Q: The target is a DUF4115 domain-containing protein from the Bacillus cereus group.

Target sequence: VKKAENSPLDTKKEEAKAEEPKKEEPKKEEPKKEEQPAQPTGQQEVKVVGTTGKVSTLEIHNNKTLELEIIAKGTSYVDVKDDAGNEILNTTVQDGQTEKRDVSTAKEVRLNIGNATNVEVKLNGQVVAFPLDPEKELHQRLVIKNQGIEQPAQ

Starting minibinder: DRILREVKNMIRFMRERLEEVRDLDPVFQEGLRAVDALEKDVEEIEEIEDEEERMELLEEARSMARHMKPEVKKLLAQ

Predicted complex (target, then binder):
């Protein structure tokens, strides 16, 4: 694994253009320590790599595990497969339904969401915005690449 | 071919039924938007050059339509 030199941000300070290392808390809970620091929250990063058609590719970095959470606020088809084609979830979710799946061992998780306005997606508790505007593109596919802990050596 | 035709038939079935009642309740309009989105997705899938990727996505679209159809039927039975 990498040597927690990720504590500040990056090794080369030169590329640490994000000198605000303390802005890593979207919770803005000043020094208040949450009871569940399961992973290095300040370094976990979800990146949108690109979008082709209705398929958006995302990457999650610096996570030790990966829990996918689908929270329904209305009716939507939801299909989730891993990179081997294993069916993780294939159902219609209804308002008030939440589905959680541990997909830590998958290299890639593919989501097919029938109505993006009716679901929220979280990765390790972090809300992931749909790359395409849900009001304009109700049906979206997400390919989430699980990058895990990257090694600092290159 | 066969998968595409099956998906398009299910889309037509759902659309025709929901269109008849679209103005009776906003929930039917929401259903129509979901059907419209699936139809657009299928059109985009047809344009994918990689045959393997296209067929995989068509199978997913079929699964989606197969799950939506019972939901639409339940909605219409109210």
């Amino acid at each position: 694994v990498k040597k927690a030199e990720n504590s500040p941000l990056d090794t080369k300070k030169e590329e640490a253009k994000a000198e605000e290392p303390k802005k890593e808390e979207p919770k803005k809970e000043e020094p208040k320590k949450e009871e569940q620091p399961a992973q290095p929250t300040g370094q976990q990063e979800v990146k949108v790599v690109g979008t082709t058609g209705k398929v958006s590719t995302l990457e999650i970095h610096n996570n030790k595990t990966l829990e996918l959470e689908i929270i329904a606020k209305g009716t939507s088809y939801v299909d989730v497969k891993d990179d081997a084609g294993n069916e993780i979830l294939n159902t219609t979710v209804q308002d008030g339904q939440t589905e959680k799946r541990d997909v830590s061992t998958a290299k890639e998780v593919r989501l097919n969401i029938g109505n993006a306005t009716n679901v929220e997606v979280k990765l390790n508790g972090q809300v992931v915005a749909f790359p395409l505007d849900p009001e304009k593109e109700l049906h979206q596919r997400l390919v989430i690449k699980n990058q895990g802990i990257e090694q600092p050596a290159q | 071919d066969r998968i595409l035709r099956e998906v398009k038939n299910m889309i037509r079935f759902m659309r025709e039924r929901l269109e008849e009642v679209r103005d009776l309740d906003p929930v039917f309009q929401e259903g129509l938007r979901a059907v419209d989105a699936l139809e657009k997705d299928v059109e985009e899938i047809e344009e994918i050059e990689d045959e393997e990727e296209r067929m995989e996505l068509l199978e997913e679209a079929r699964s989606m339509a197969r799950h939506m159809k019972p939901e639409v039927k339940k909605l219409l039975a109210q």

A: Every structure and binding effect discussed here is predicted by computation, not measured.

Q: Would L38V in the binder be considered an affinity-maturing change?

A: No, it erodes predicted affinity. L38, on helix 2, only brushes target H139, and the shorter valine makes no lasting target contact. Binder H67 also loses its hydrogen bond to target N90, so leucine may help seat the helices. The starting design remains the incumbent, the best so far.

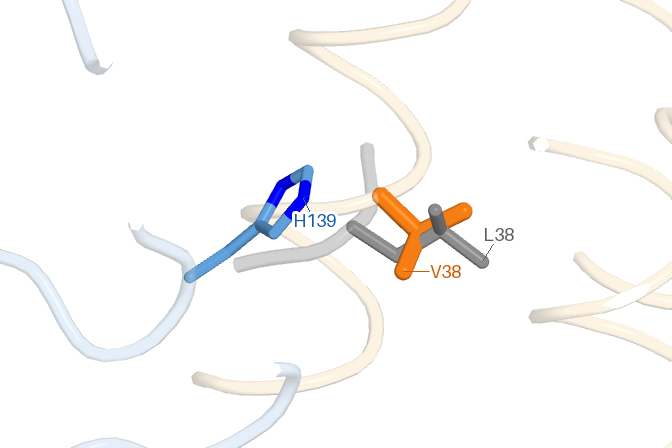
L38V beside target H139, with the old side chain gray, the new one orange and target residues blue. Dashes in these pictures mark polar contacts in a single prediction; the description keeps to bonds found in a majority of the models.

Q: Should I prioritize P70A when choosing which binders to make?

A: Yes, predicted binding rises sharply, and this variant becomes the incumbent. Neither residue at this helix 3 position holds a target contact, but neighboring binder E71 now rests against target T75. Proline disrupts helical backbone hydrogen bonding and alanine favors it, so a more regular helix is the likely benefit.

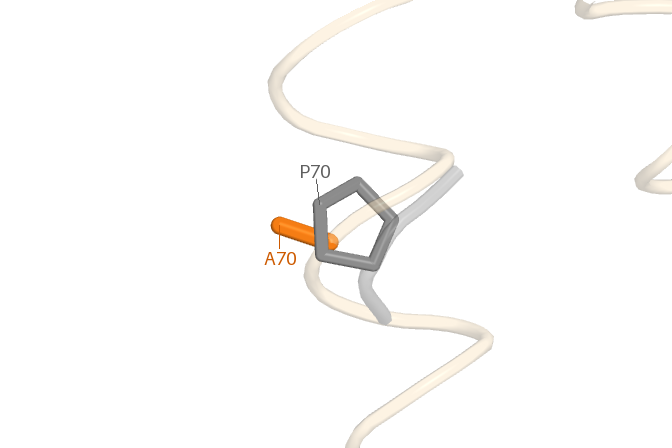
P70A, with no target residue near enough to draw.

Q: Does the variant with K40Y, E44D and E71D lose affinity for the target?

A: Yes, predicted affinity falls steeply, and no reliable binding mode emerges. In the incumbent's helix 2, K40 grazes target K54 and E137, and E44 grazes K54. On helix 3, E71 lies against target T75 and T92 and hydrogen-bonds to Q94. Shortening both acids while replacing lysine with a ring could upset these contacts, but no single substitution can be blamed.

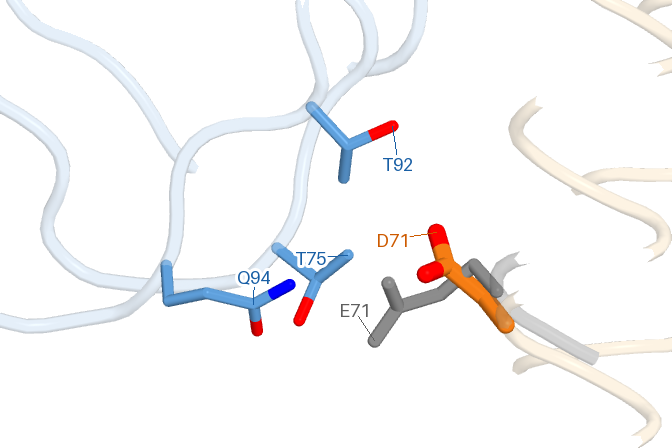
E71D with target T75, T92 and Q94.

Q: Any binding penalty from E30H?

A: Yes, a large predicted penalty. E30, on helix 2, hydrogen-bonds to target N118. With histidine, the binder shifts and the ring meets target T11 instead. Glutamate's reach and hydrogen-bond-accepting carboxylate may help fix the binder's position.

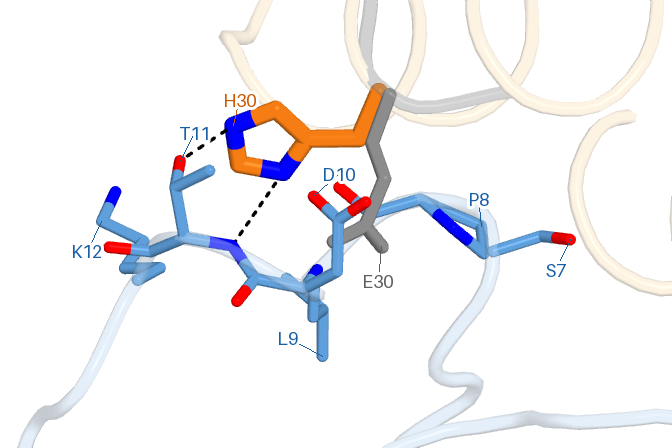
E30H near target residues S7 through K12, with the old binder laid onto the new pose.

Q: Would K40D, E56Q and E60Y together mature affinity?

A: No, predicted affinity erodes severely, leaving no dependable pose. On the incumbent's helix 3, E56 forms a salt bridge with target R110, and E60 with K81, R110 and R141. Removing both charges plausibly costs the attraction to this basic patch, although K40D also reverses a charge near target K54 and E137.

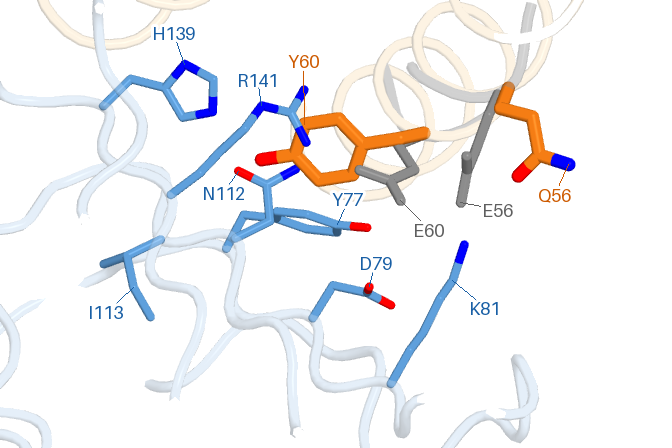
E60Y and E56Q laid onto the earlier pose, with target residues including K81 and R141.

Q: Should I prioritize the variant with D41W, E71D and K73I?

A: Yes, predicted binding rises, and all three substitutions enter the incumbent. On helix 2, D41 touches target H139 and forms a salt bridge with R141. Tryptophan gives up that bridge but lies against both residues, whose flat side-chain groups suit an aromatic partner. D71 keeps target T92 while losing T75 and Q94, and position 73 stays off the interface. Binder E44 gains a salt bridge to target K54, though binder K40 also comes close to that like charge. Tryptophan is a plausible contributor, but its effect is not isolated.

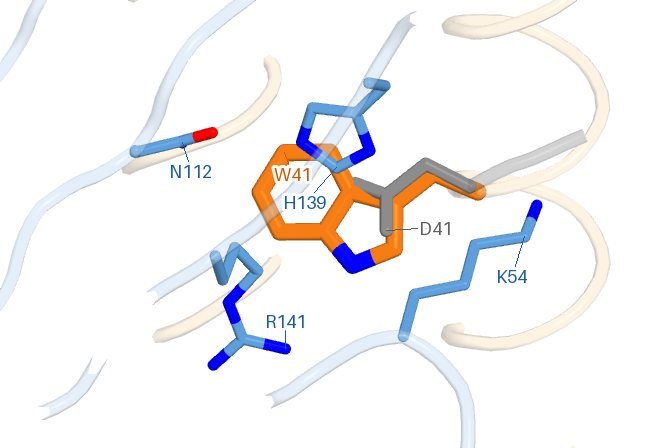
D41W with target K54, N112, H139 and R141.

Q: Does the E44A variant lose affinity?

A: Yes, much of the predicted affinity is lost, and the binder has no convincing placement. Alanine cannot make the salt bridge from helix 2 to target K54, which suggests that this pairing is an anchor.

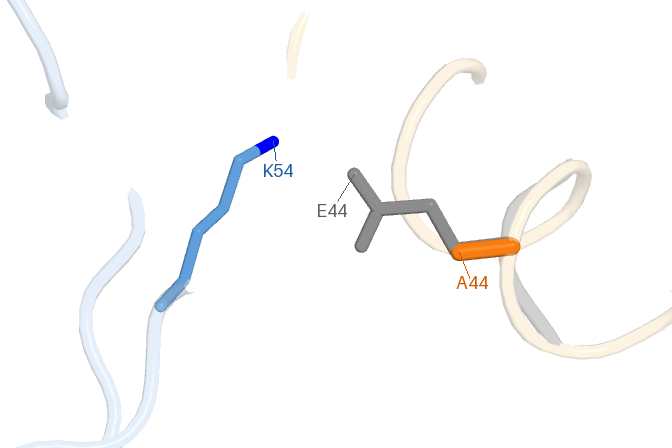
E44A laid onto the earlier pose beside target K54.

Q: Any binding penalty from E44K?

A: Yes, a heavy predicted penalty, again without a trustworthy pose. Lysine replaces the attraction to target K54 with likely repulsion. Since neutral alanine also fares badly, losing the acid is probably enough to explain both results.

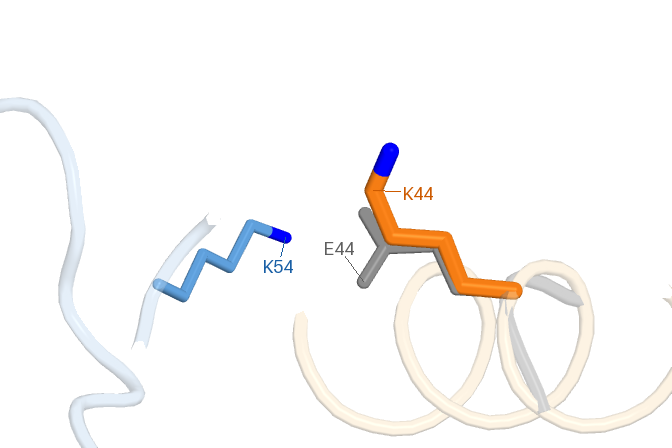
E44K laid onto the earlier pose beside target K54.

Q: Would N9E, G31R and A34Y count as affinity-maturing?

A: Yes, together they mature predicted affinity and join the incumbent. On helix 2, G31 has no steady partner, whereas arginine lies along target T75 and hydrogen-bonds to it. A34 merely skims target L138, while tyrosine fits against G114 and N115 and hydrogen-bonds to the backbone of Y77. Binder E30 adds a hydrogen bond to target N115 and binder M64 contacts G114, although binder D71 leaves T92. Position 9, on helix 1, stays clear of the target. The longer side chains seem to extend the interface, but the credit cannot be divided.

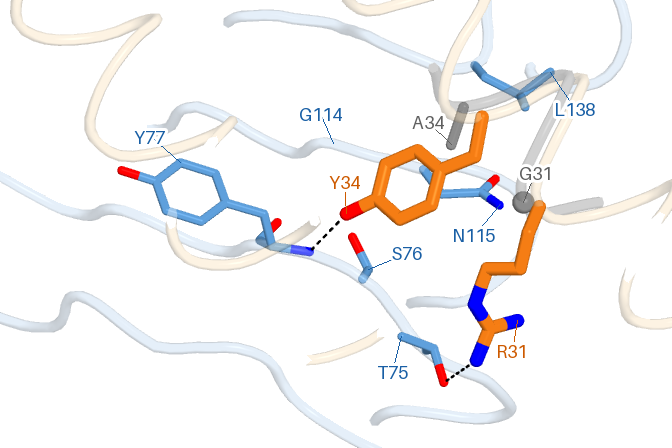
A34Y and G31R with target T75, S76, Y77, G114, N115 and L138.

Q: Should I prioritize R33F with W41Q and M64F?

A: No, predicted binding falls sharply, and the arrangement becomes uncertain. In the incumbent, R33 just reaches target L138, W41 covers H139 and R141, and helix 3's M64 nestles among Y77, G114 and H139. Glutamine removes a broad aromatic surface, and rigid phenylalanine may not fit where flexible methionine does. Any of the substitutions could contribute.

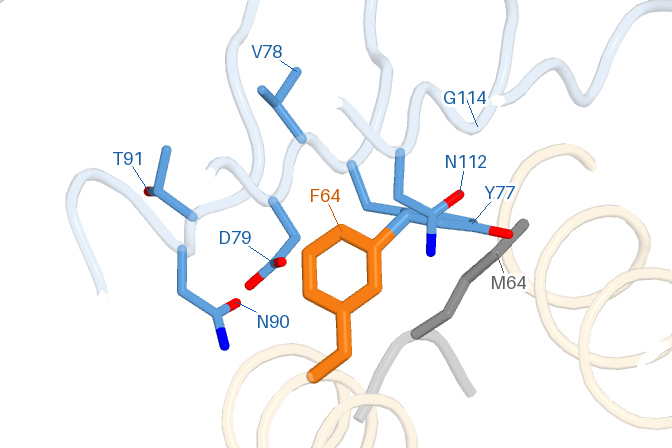
M64F with target residues including Y77, N112 and G114.

Q: Does the variant with R31K, Y34F and W41I lose affinity?

A: Yes, the predicted loss is large, with no credible pose. These helix 2 substitutions look mild, but each removes something: the guanidinium of the arginine contacting target T75, the hydroxyl of the tyrosine bonded to target Y77's backbone, and the ring against target H139 and R141. Their individual costs are unknown.

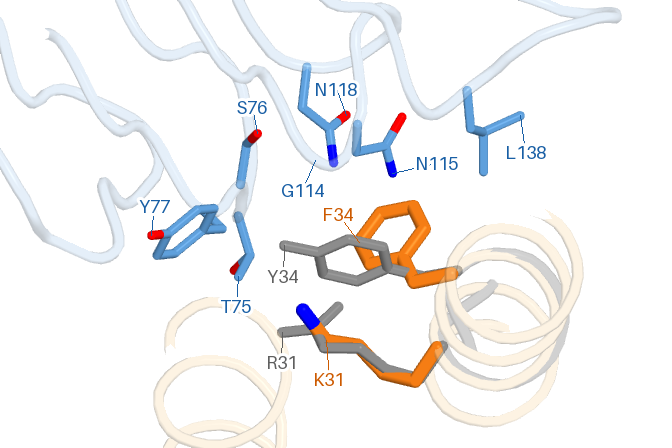
Y34F and R31K laid onto the earlier pose, with target residues including T75, Y77 and N115.

Q: Any binding penalty from R17N, E47Q and K74R?

A: None is predicted, and no bonus either, so the incumbent stays. Position 17 on helix 1 and position 47 on helix 2 hold no target contact before or after. On helix 3, R74 gains only a glancing touch of target Q94, apparently too little to matter.

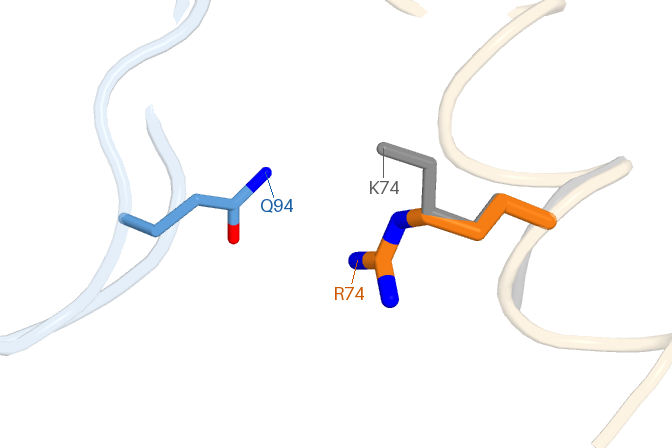
K74R beside target Q94.

Q: Would A37L, E44K and L57W together mature affinity?

A: No, predicted affinity erodes greatly, and no pose is well supported. In the incumbent, helix 2's A37 lightly touches target L138 and H139, and helix 3's L57 skims R141. Larger residues might crowd these spots, but E44K, which removes the bridge to target K54, is very damaging alone. This says little about the other two.

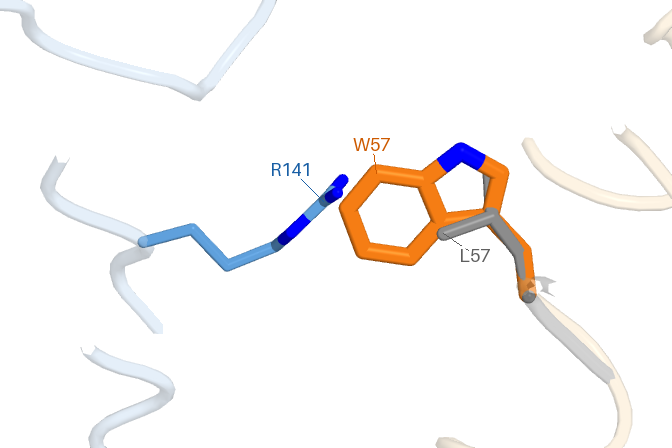
L57W laid onto the earlier pose beside target R141.

Q: Should I prioritize E59R?

A: There is no particular reason to; predicted binding is about unchanged, and E59 stays. Neither side chain at this helix 3 position engages the target, which probably explains why a charge reversal is tolerated here.

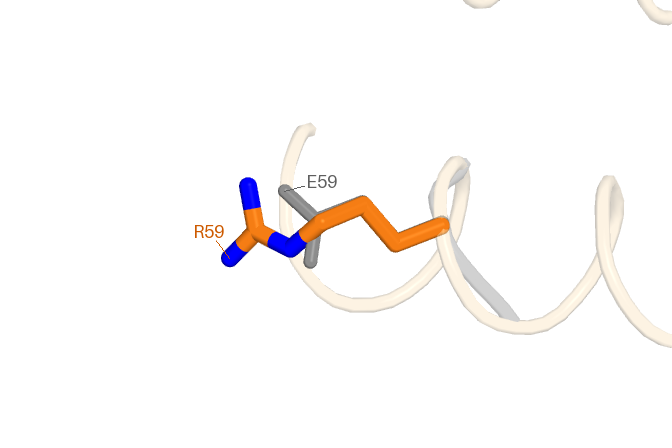
E59R, with no target residue within drawing range.

Q: Does the Y34N variant lose affinity?

A: No, predicted affinity is roughly preserved, though the incumbent keeps tyrosine. Asparagine gives up target G114 and the bond to Y77's backbone, but stays against N115 and hydrogen-bonds to it and to T75's backbone. Binder E30 switches from target N115 to T75, and binder M64 loses G114. The new polar network appears to compensate, so a ring is not essential here.

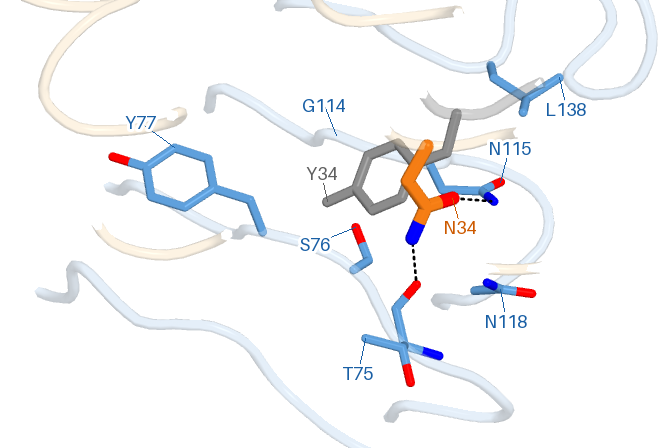
Y34N with target residues including T75, Y77, G114 and N115.

Q: Any binding penalty from Y34W, L57M and H67F?

A: Yes, a large predicted penalty. W34 leans on target T75 and N115 but lacks tyrosine's bond to the Y77 backbone and its G114 contact, and binder M64 also loses G114. On helix 3, M57 skims target R141 as leucine does, while F67 keeps histidine's contacts with Y77 and T91 and adds N90. Unlike asparagine, tryptophan makes no replacement hydrogen bond. That may matter, but the contacts do not settle which substitution is responsible.

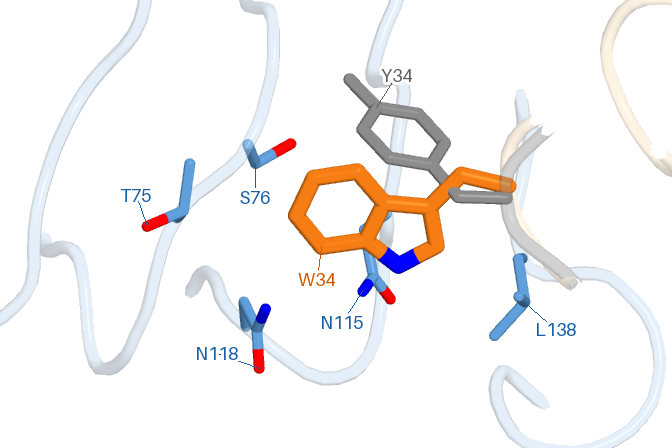
Y34W with target T75, S76, N115, N118 and L138, the old binder laid onto the new pose.

Q: Would Y34N, E44Q and E60R together mature affinity?

A: No, predicted affinity drops steeply, and the binder's placement is unresolved. Y34N is tolerated alone, so suspicion falls on the lost acids. Glutamine lacks E44's charge for pairing with target K54, and arginine puts a positive charge where E60 bridges to target K81.

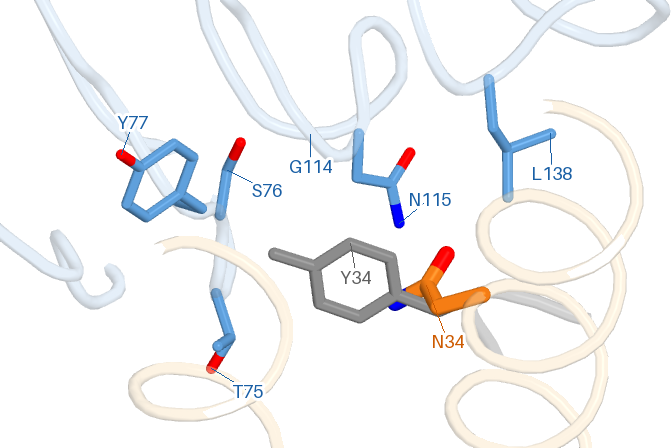
Y34N laid onto the earlier pose, with target residues including T75, Y77 and N115.

Q: Which design comes out best overall?

A: The incumbent carrying N9E, G31R, A34Y, D41W, P70A, E71D and K73I. Its predicted binding is far better than the starting design's, and its interface is modelled with confidence.

Final sequence: DRILREVKEMIRFMRERLEEVRDLDPVFQERLRYVDALEKWVEEIEEIEDEEERMELLEEARSMARHMKADVIKLLAQ

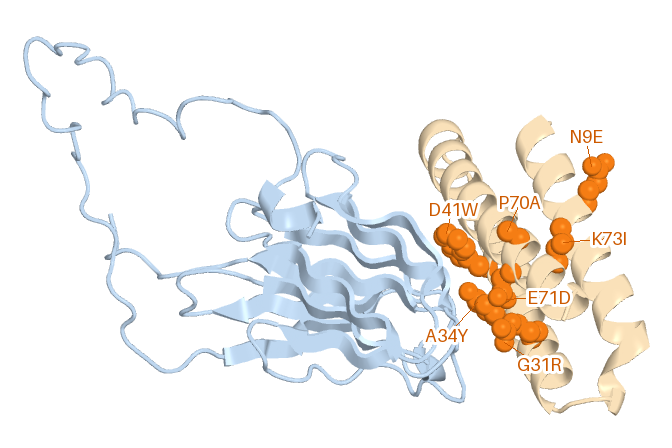
The final complex, with the target pale blue, the binder pale orange and side chains that differ from the start as orange spheres.

Q: What does this target want from a binder?

A: The predictions favor acids facing its lysines: binder E44 against target K54 and, less directly supported, E60 against K81. They also favor glutamate at binder position 30, hydrogen-bonding to target N115 and N118, and a hydrogen-bonding residue at 34, either tyrosine or asparagine.

Around these, the best design sets R31 against target T75, the broad ring of W41 over H139 and R141, and flexible M64 among Y77, G114 and H139. Binder S63 hydrogen-bonds to target Y77 and N90, and binder H67 rests on Y77 and T91. These preferences are less certain, since none of these positions is varied alone.

Away from direct contact, alanine is strongly favored over proline at binder position 70, while 17, 47, 59 and 74 tolerate the polar substitutions tried. The predictions argue against removing or reversing the charge at 44, placing histidine at 30, shortening L38 to valine, or changing several established contacts at once.